Researcher: What surface does this nanobody cover on its target, an IclR family transcriptional regulator from Bacillaceae?

Target sequence: MLTHIGRKNPAYCTSSGKVMLAFHDGNLLEEVIQNGLQPFAKNTITNPDELRAAINKVKAQGYAVSTEELTEGTRSIAAPIRDYTGKVVSAINIVGPLQRLPDYKIPSMARILVDAAKEASERLGYDARFFR

Starting nanobody: QVQLQESGGGLVQPGGSLRLSCAASGSISRFIGMGWYRQTPGNQRELVATILSGFPPVYADSLKGRFTISRENAENTVYLQMNSLKPEDTAIYYCKYIQLSDDYDLYEYWGQGTQVTVSS

Backbone model:
Amino acid sequence: MLTHIGRKNPAYCTSSGKVMLAFHDGNLLEEVIQNGLQPFAKNTITNPDELRAAINKVKAQGYAVSTEELTEGTRSIAAPIRDYTGKVVSAINIVGPLQRLPDYKIPSMARILVDAAKEASERLGYDARFFR
Amino acid sequence: QVQLQESGGGLVQPGGSLRLSCAASGSISRFIGMGWYRQTPGNQRELVATILSGFPPVYADSLKGRFTISRENAENTVYLQMNSLKPEDTAIYYCKYIQLSDDYDLYEYWGQGTQVTVSS
């Protein structure tokens, strides 16, 4: 996860990274903002308040989308995978050409990915009854 | 466009073993996930075991150690080895297959189910 921050795959530019920023415990989002938000593509989020808003949306909807934020013409969608403590430890993602991932496909893809990720998380010992 | 062929169910005595298989055919593309679910009368379908691309196999907690899921990549086939079977394992077992098409559509397919009955 942290290997994506500030390098080839900056966390704020990818759907998997945004999942980690949204759901990782601690102050990871603010650490990333403090290190600086470099532009990589036309849609890279470089304004801290815009990034916080984007991450809040990820928290609310339960999945992340990145649209031409690291690489022009590329879109990705990711869903969180949790361990037995309920902590997000990874993400399952799909990356592809923007032209093949238009807005209308995202809701159905998100549902399938989120459901699959939830099932994978259940075996890692995740159970909402045991987490506060 | 994708067809799932389940097989290997049947009647078995308690303590016995069965191996279920689920073969995906047709317009096969990028594998995302495959798994086994089961359903008893009057209950919702429940996860038995699943394999998600890039992750180790996942099992329902109550079944770990008795059941093993495996996948044959070249044949697009997933297996469920069921050992030490108990009467409570009696159910219809369904295969699920998730793939990403070449056109980047994410599809979820279900088999028609295979009956497993554990009784003397």
């Amino acid at each position: 996860m942290l290997t994506h921050i500030g390098r080839k795959n900056p966390a704020y530019c990818t759907s998997s990274g945004k999942v980690m920023l949204a759901f990782h415990d601690g102050n990871l989002l603010e650490e990333v903002i403090q290190n600086g938000l470099q532009p990589f593509a036309k849609n890279t989020i470089t304004n801290p308040d815009e990034l916080r808003a984007a991450i809040n949306k990820v928290k609310a909807q339960g999945y992340a989308v990145s649209t031409e934020e690291l690489t022009e013409g590329t879109r990705s969608i990711a869903a969180p995978i949790r361990d037995y403590t309920g902590k997000v430890v990874s993400a399952i993602n799909i990356v592809g050409p923007l032209q093949r991932l238009p807005d209308y496909k995202i809701p159905s893809m998100a549902r399938i990915l989120v459901d699959a990720a939830k099932e994978a998380s259940e075996r890692l010992g995740y159970d909402a009854r045991f987490f506060r | 466009q994708v067809q799932l062929q389940e097989s290997g169910g049947g009647l078995v005595q308690p303590g016995g073993s069965l191996r279920l298989s689920c073969a995906a055919s047709g317009s096969i593309s990028r594998f995302i996930g495959m798994g086994w679910y089961r359903q008893t009368p009057g209950n919702q379908r429940e996860l038995v075991a699943t394999i998600l691309s890039g992750f180790p196999p996942v099992y329902a907690d109550s079944l770990k150690g008795r059941f093993t899921i495996s996948r044959e990549n070249a044949e697009n086939t997933v297996y469920l080895q069921m050992n030490s079977l108990k009467p409570e394992d009696t159910a219809i077992y369904y295969c699920k297959y998730i793939q990403l098409s070449d056109d980047y559509d994410l599809y979820e397919y279900w088999g028609q189910g295979t009956q497993v009955t554990v009784s003397s």

Modeller: It covers a largely hydrophobic patch where strands meet helices. The target's strands supply Ile81, Ile92 and Ile94, and its helices supply Met109, Ile112, Leu113, Ala116 and Ala120, along with the charged Arg100, Lys105, Glu119 and Arg123. The binder reaches them through CDR2, CDR3 and part of its framework. Numbering is sequential along each chain, with no antibody scheme. Structures and binding changes alike come from a computational model, not from measurement.

Researcher: What happens on changing the binder's isoleucine 98 to methionine?

Modeller: Predicted binding is greatly reduced. Ile98, in CDR3, rests against the target's Ile112, and with methionine the binder cannot be placed reliably. A longer, more flexible chain may fit less snugly than the branched one.

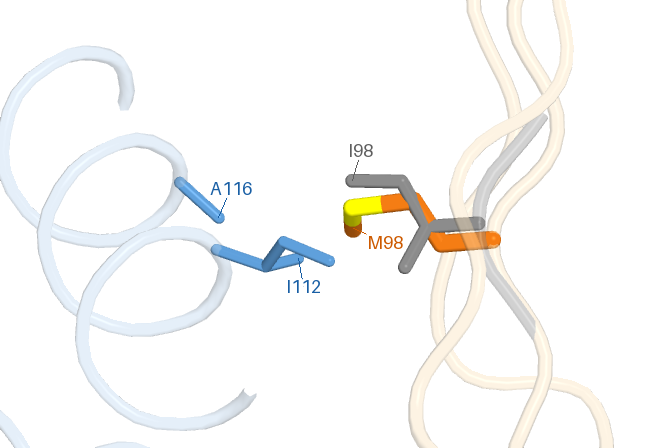
Isoleucine 98 to methionine, with the old side chain gray, the new one orange, and target residues Ile112 and Ala116 blue. These views use one predicted model apiece and draw its polar contacts as dashes; the description keeps to bonds found in a majority of the models.

Researcher: And tyrosine 104 to glycine, also in CDR3?

Modeller: That is predicted to be very damaging. The ring lies against the target's Gly96, Pro97, Arg100 and Leu101. Glycine removes that surface and probably loosens the loop, and no dependable arrangement of the complex emerges.

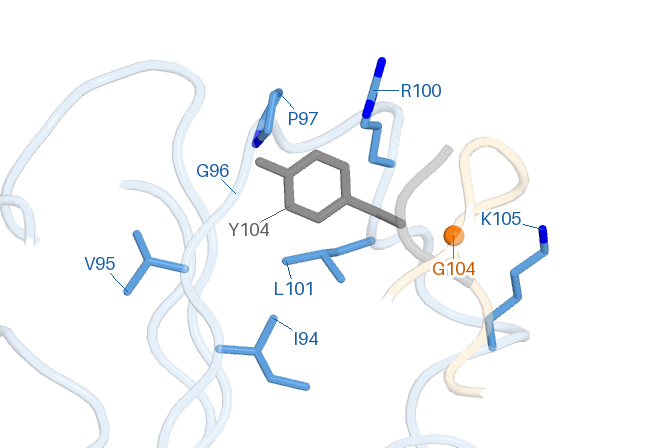
Tyrosine 104 to glycine, with target residues including Gly96, Pro97, Arg100 and Leu101.

Researcher: In CDR2, what about leucine 52 to isoleucine?

Modeller: Predicted binding is reduced. Leu52 touches the target's Ile92, Ala116 and Ala120. Isoleucine branches closer to the backbone, which may spoil that fit, though the variant's placement is too uncertain to tell.

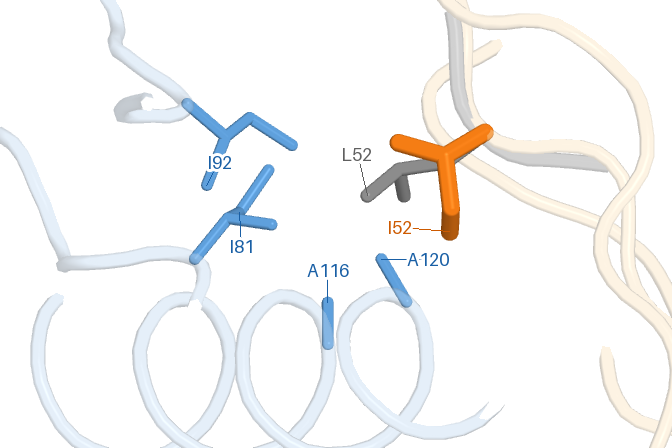
Leucine 52 to isoleucine, beside target Ile81, Ile92, Ala116 and Ala120.

Researcher: How does leucine 106 to tryptophan fare?

Modeller: It sharply reduces predicted binding. This CDR3 leucine nestles among the target's Ile94, Met109, Ile112 and Leu113. The variant has no convincing docked position, perhaps because the indole is too large for that hollow.

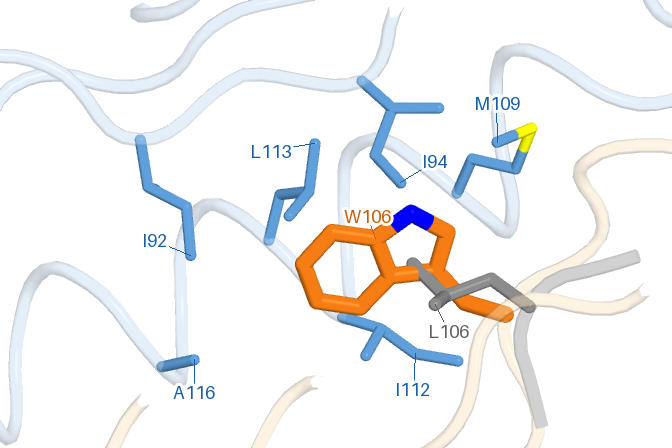
Leucine 106 to tryptophan, laid onto the earlier design's pose, with target residues including Ile94, Met109, Ile112 and Leu113.

Researcher: Suppose a variant combines leucine 52 to phenylalanine, valine 58 to phenylalanine and tyrosine 104 to tryptophan.

Modeller: The combination is predicted to be severely damaging. Val58, in CDR2, meets the target's Ala120 and Arg123, so all three edits enlarge side chains already in contact. Crowding is plausible, but the new contacts are unresolved and no single edit can be blamed.

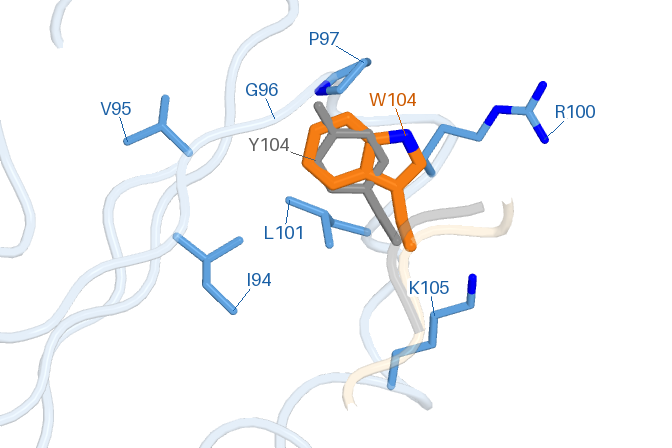
Tyrosine 104 to tryptophan, with target residues including Gly96, Pro97, Arg100 and Leu101.

Researcher: What about aspartate 105 to tryptophan?

Modeller: Predicted binding is greatly reduced. The binder's Asp105, in CDR3, lies against the target's Lys105 and forms a salt bridge with it. Tryptophan trades the charge for bulk, which may be why the model finds no trustworthy fit.

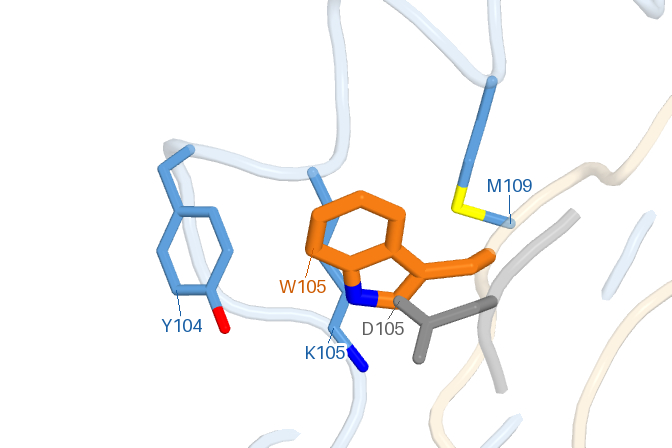
Aspartate 105 to tryptophan, laid onto the earlier design's pose, with the target's Tyr104, Lys105 and Met109.

Researcher: And aspartate 103 to asparagine, in the same loop?

Modeller: That reduces predicted binding. Both residues make a backbone hydrogen bond to the target's Lys105, so the contacts don't explain it. Possibly a negative charge helps near the target's Arg100 and Lys105.

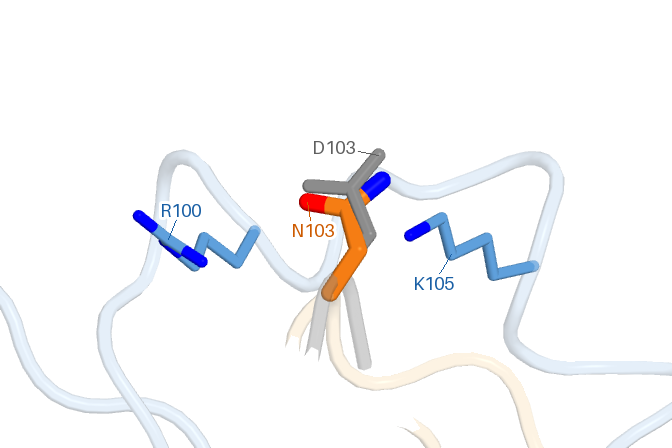
Aspartate 103 to asparagine, near target Arg100 and Lys105.

Researcher: What does glutamate 108 to glutamine do?

Modeller: Predicted binding is improved, and this variant replaces the starting design as the current lead. The edit removes a CDR3 charge while keeping a similar shape. Either side chain only grazes the target's Ile112, leaving the gain unexplained.

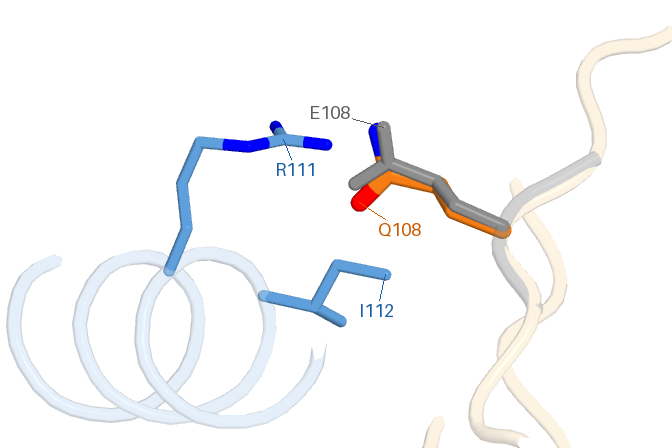
Glutamate 108 to glutamine, near target Arg111 and Ile112.

Researcher: On that background, how about valine 58 to isoleucine?

Modeller: It is predicted to be damaging. Isoleucine keeps the contacts with the target's Ala120 and Arg123 and adds Leu124, while the binder's Leu47 reaches Arg123. However, the binder's Leu52 loses touch with target Ala116, so the extra methyl group may disturb neighbouring packing.

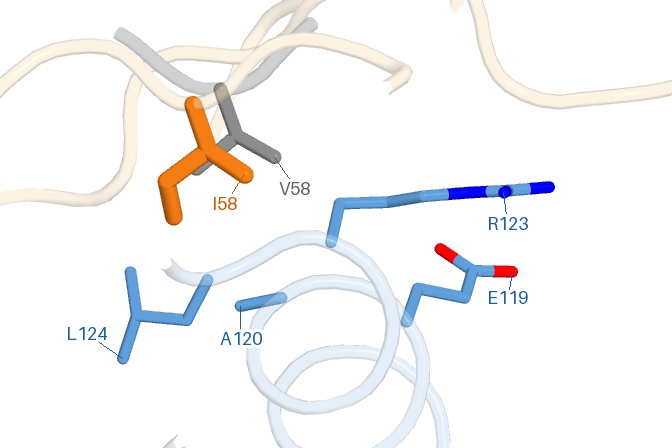
Valine 58 to isoleucine, with target Glu119, Ala120, Arg123 and Leu124.

Researcher: What about leucine 52 to tyrosine, valine 58 to isoleucine and tyrosine 104 to tryptophan together?

Modeller: Predicted binding is reduced. Tyr52 keeps the target's Ala116, gives up Ile92 and Ala120, and hydrogen-bonds to Glu119. Ile58 keeps valine's partners. Trp104 adds target Val95 and a backbone hydrogen bond to Lys105, but the binder's Asp103 loses the salt bridges to Arg100 and Lys105 that it has in the current lead. That loss may outweigh the additions.

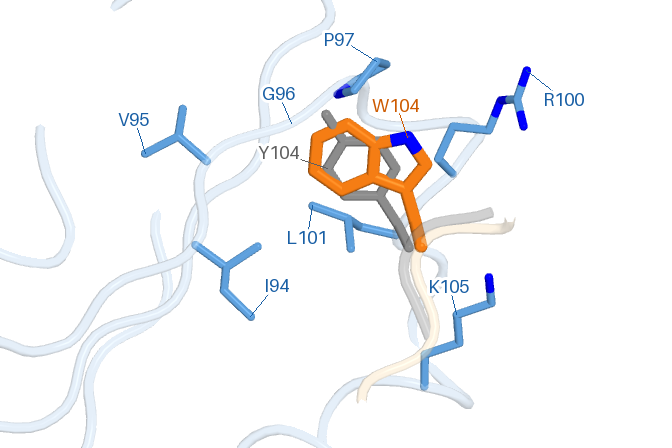
Tyrosine 104 to tryptophan, with target residues including Val95, Pro97, Arg100 and Lys105.

Researcher: And leucine 52 to tyrosine, valine 58 to isoleucine and tyrosine 107 to lysine?

Modeller: This set is predicted to be advantageous, and all three join Gln108 in the current lead. Tyr52 again trades some hydrophobic contact for a hydrogen bond to the target's Glu119, and Ile58 sits against Ala120 and Arg123. Position 107, in CDR3, has no lasting target contact before or after, and the binder's Asp105 stops packing against target Lys105. The hydrogen bond may help, but the credit belongs to the set.

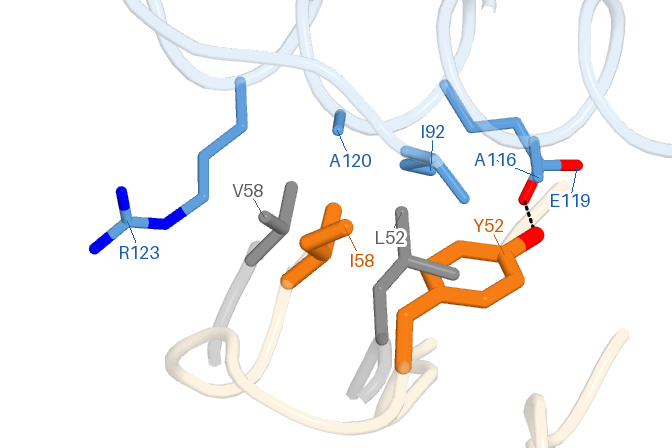
Valine 58 to isoleucine and leucine 52 to tyrosine, with target Ile92, Ala116, Glu119, Ala120 and Arg123.

Researcher: How does leucine 106 to phenylalanine compare with that?

Modeller: Predicted binding is heavily reduced. Leucine's fit among the target's Ile94, Met109, Ile112 and Leu113 gives way to an ill-defined complex. As with tryptophan, a rigid aromatic ring seems unsuited to this hollow.

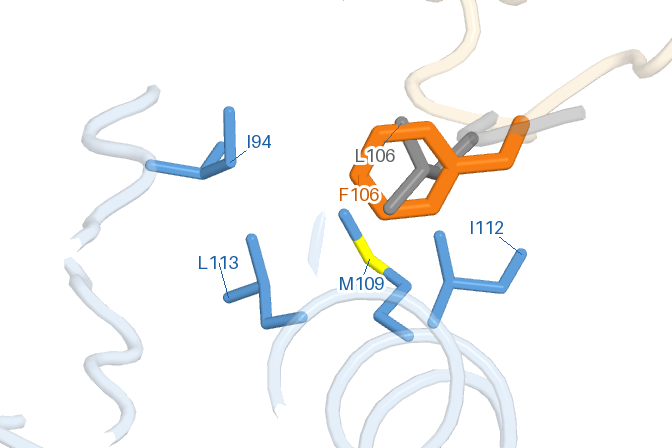
Leucine 106 to phenylalanine, among target Ile94, Met109, Ile112 and Leu113.

Researcher: What of arginine 30 to serine, isoleucine 58 to tyrosine and leucine 106 to proline?

Modeller: Together they are predicted to be very damaging, and the binder's position becomes uncertain. Arg30, in CDR1, has no consistent target partner. Tyrosine could crowd the target's Ala120 and Arg123, while proline removes leucine's reach and constrains the backbone, but their effects cannot be separated.

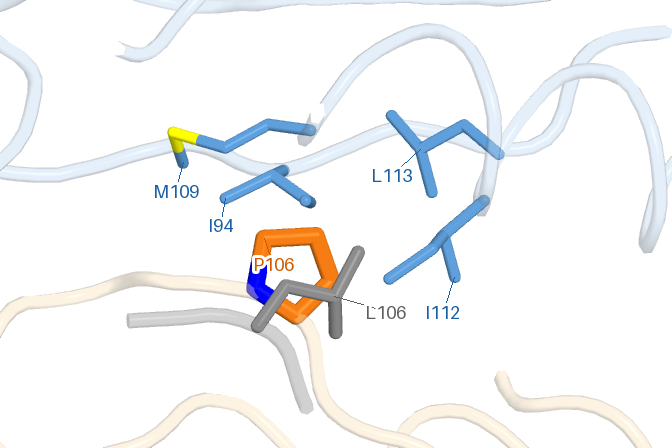
Leucine 106 to proline, among target Ile94, Met109, Ile112 and Leu113.

Researcher: And tyrosine 52 to phenylalanine?

Modeller: That edit reduces predicted binding. Without the hydroxyl, the hydrogen bond to the target's Glu119 goes, and the ring meets Ile81 and Ile92 as well as Ala116. The binder shifts: its Arg30, Glu46 and Leu47 gain contacts with target Val95, Arg123 and Ala120 respectively, while its Phe55 loses Ile81 and Ile92 and its Ile58 loses Arg123. This suggests the hydroxyl helps hold an aromatic ring here in register.

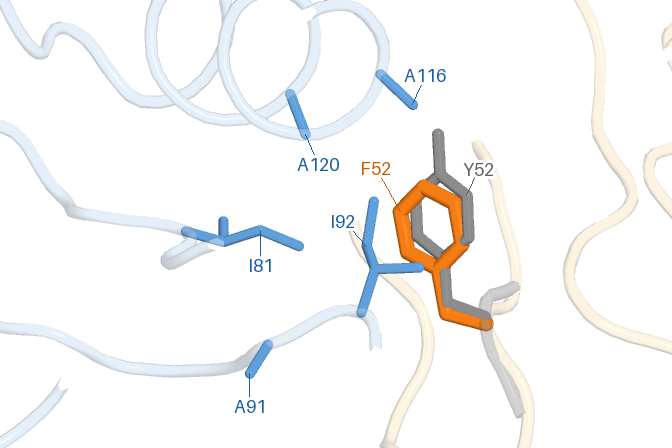
Tyrosine 52 to phenylalanine, with the old binder laid onto the new pose and target residues including Ile81, Ile92 and Ala116.

Researcher: What about glutamine 108 to glutamate?

Modeller: Predicted binding is improved, so the current lead takes back its original residue. Glutamate now settles against the target's Ile112, which glutamine only brushes. Since the opposite edit is favored in the starting design, the preference apparently depends on the residues at 52, 58 and 107.

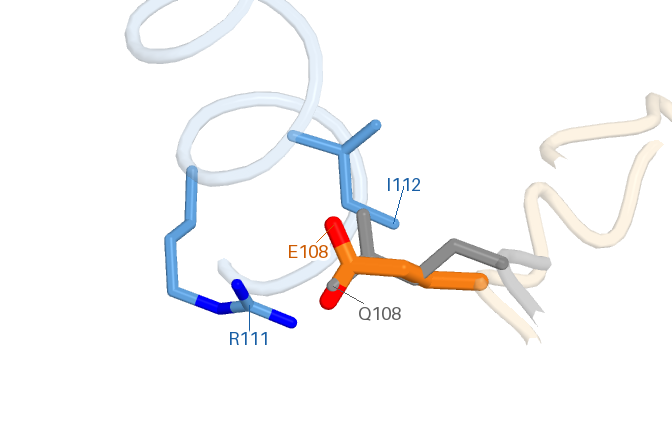
Glutamine 108 to glutamate, near target Arg111 and Ile112.

Researcher: And aspartate 103 to serine?

Modeller: It is predicted to be damaging. Serine keeps the backbone hydrogen bond to the target's Lys105 but loses the salt bridge to it. Together with the asparagine variant, this points to a role for the negative charge.

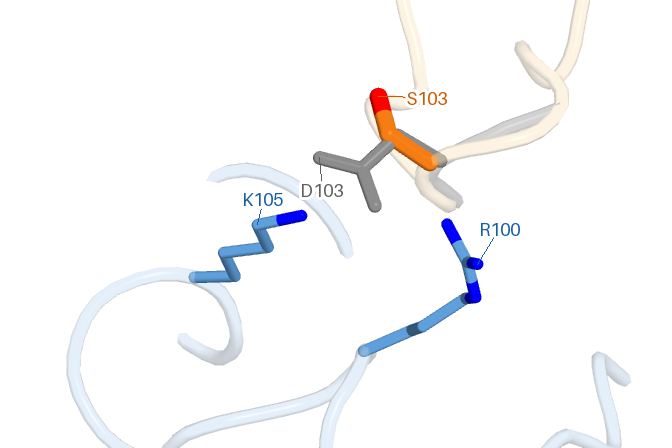
Aspartate 103 to serine, near target Arg100 and Lys105.

Researcher: Which design is best overall?

Modeller: The one carrying leucine 52 to tyrosine, valine 58 to isoleucine and tyrosine 107 to lysine. Its predicted binding is greatly improved over the start, and its interface is modelled with confidence.

Its sequence is: QVQLQESGGGLVQPGGSLRLSCAASGSISRFIGMGWYRQTPGNQRELVATIYSGFPPIYADSLKGRFTISRENAENTVYLQMNSLKPEDTAIYYCKYIQLSDDYDLKEYWGQGTQVTVSS

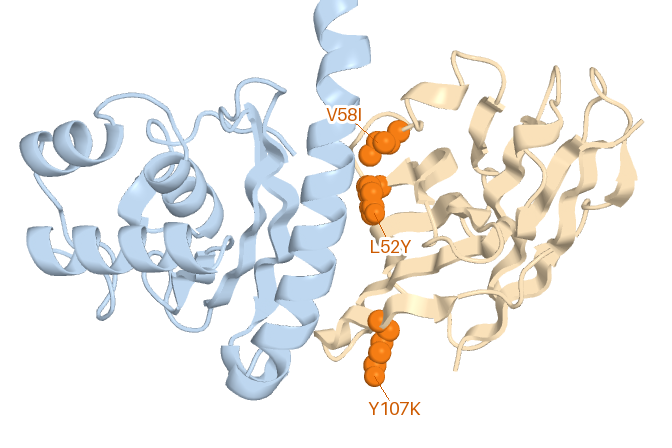
The whole final complex, with the target pale blue, the binder pale orange, and side chains that differ from the start as orange spheres.

Researcher: So what does this target want from a binder?

Modeller: The predictions favor closely fitted aliphatic side chains in CDR3: Ile98 on the target's Ile112, Leu100 on Ile94, and Leu106 in the adjoining hollow. They favor Tyr104 against target Gly96 and Pro97, and negative charges at binder positions 103 and 105 facing target Lys105.

Elsewhere, the binder's Phe55 covers target Ile81 and Ile92, while its Tyr37 and Tyr52 hydrogen-bond to target Glu119. The binder's Ile58 and Glu108 are favored only in the company of the other final residues, so such edits are best judged in combination.

The predictions argue against aromatic rings at binder position 106, methionine at 98, glycine at 104, removing the charge at 103 or 105, and stripping the hydroxyl from Tyr52. Added contacts appear to be a poor trade when they displace existing ones.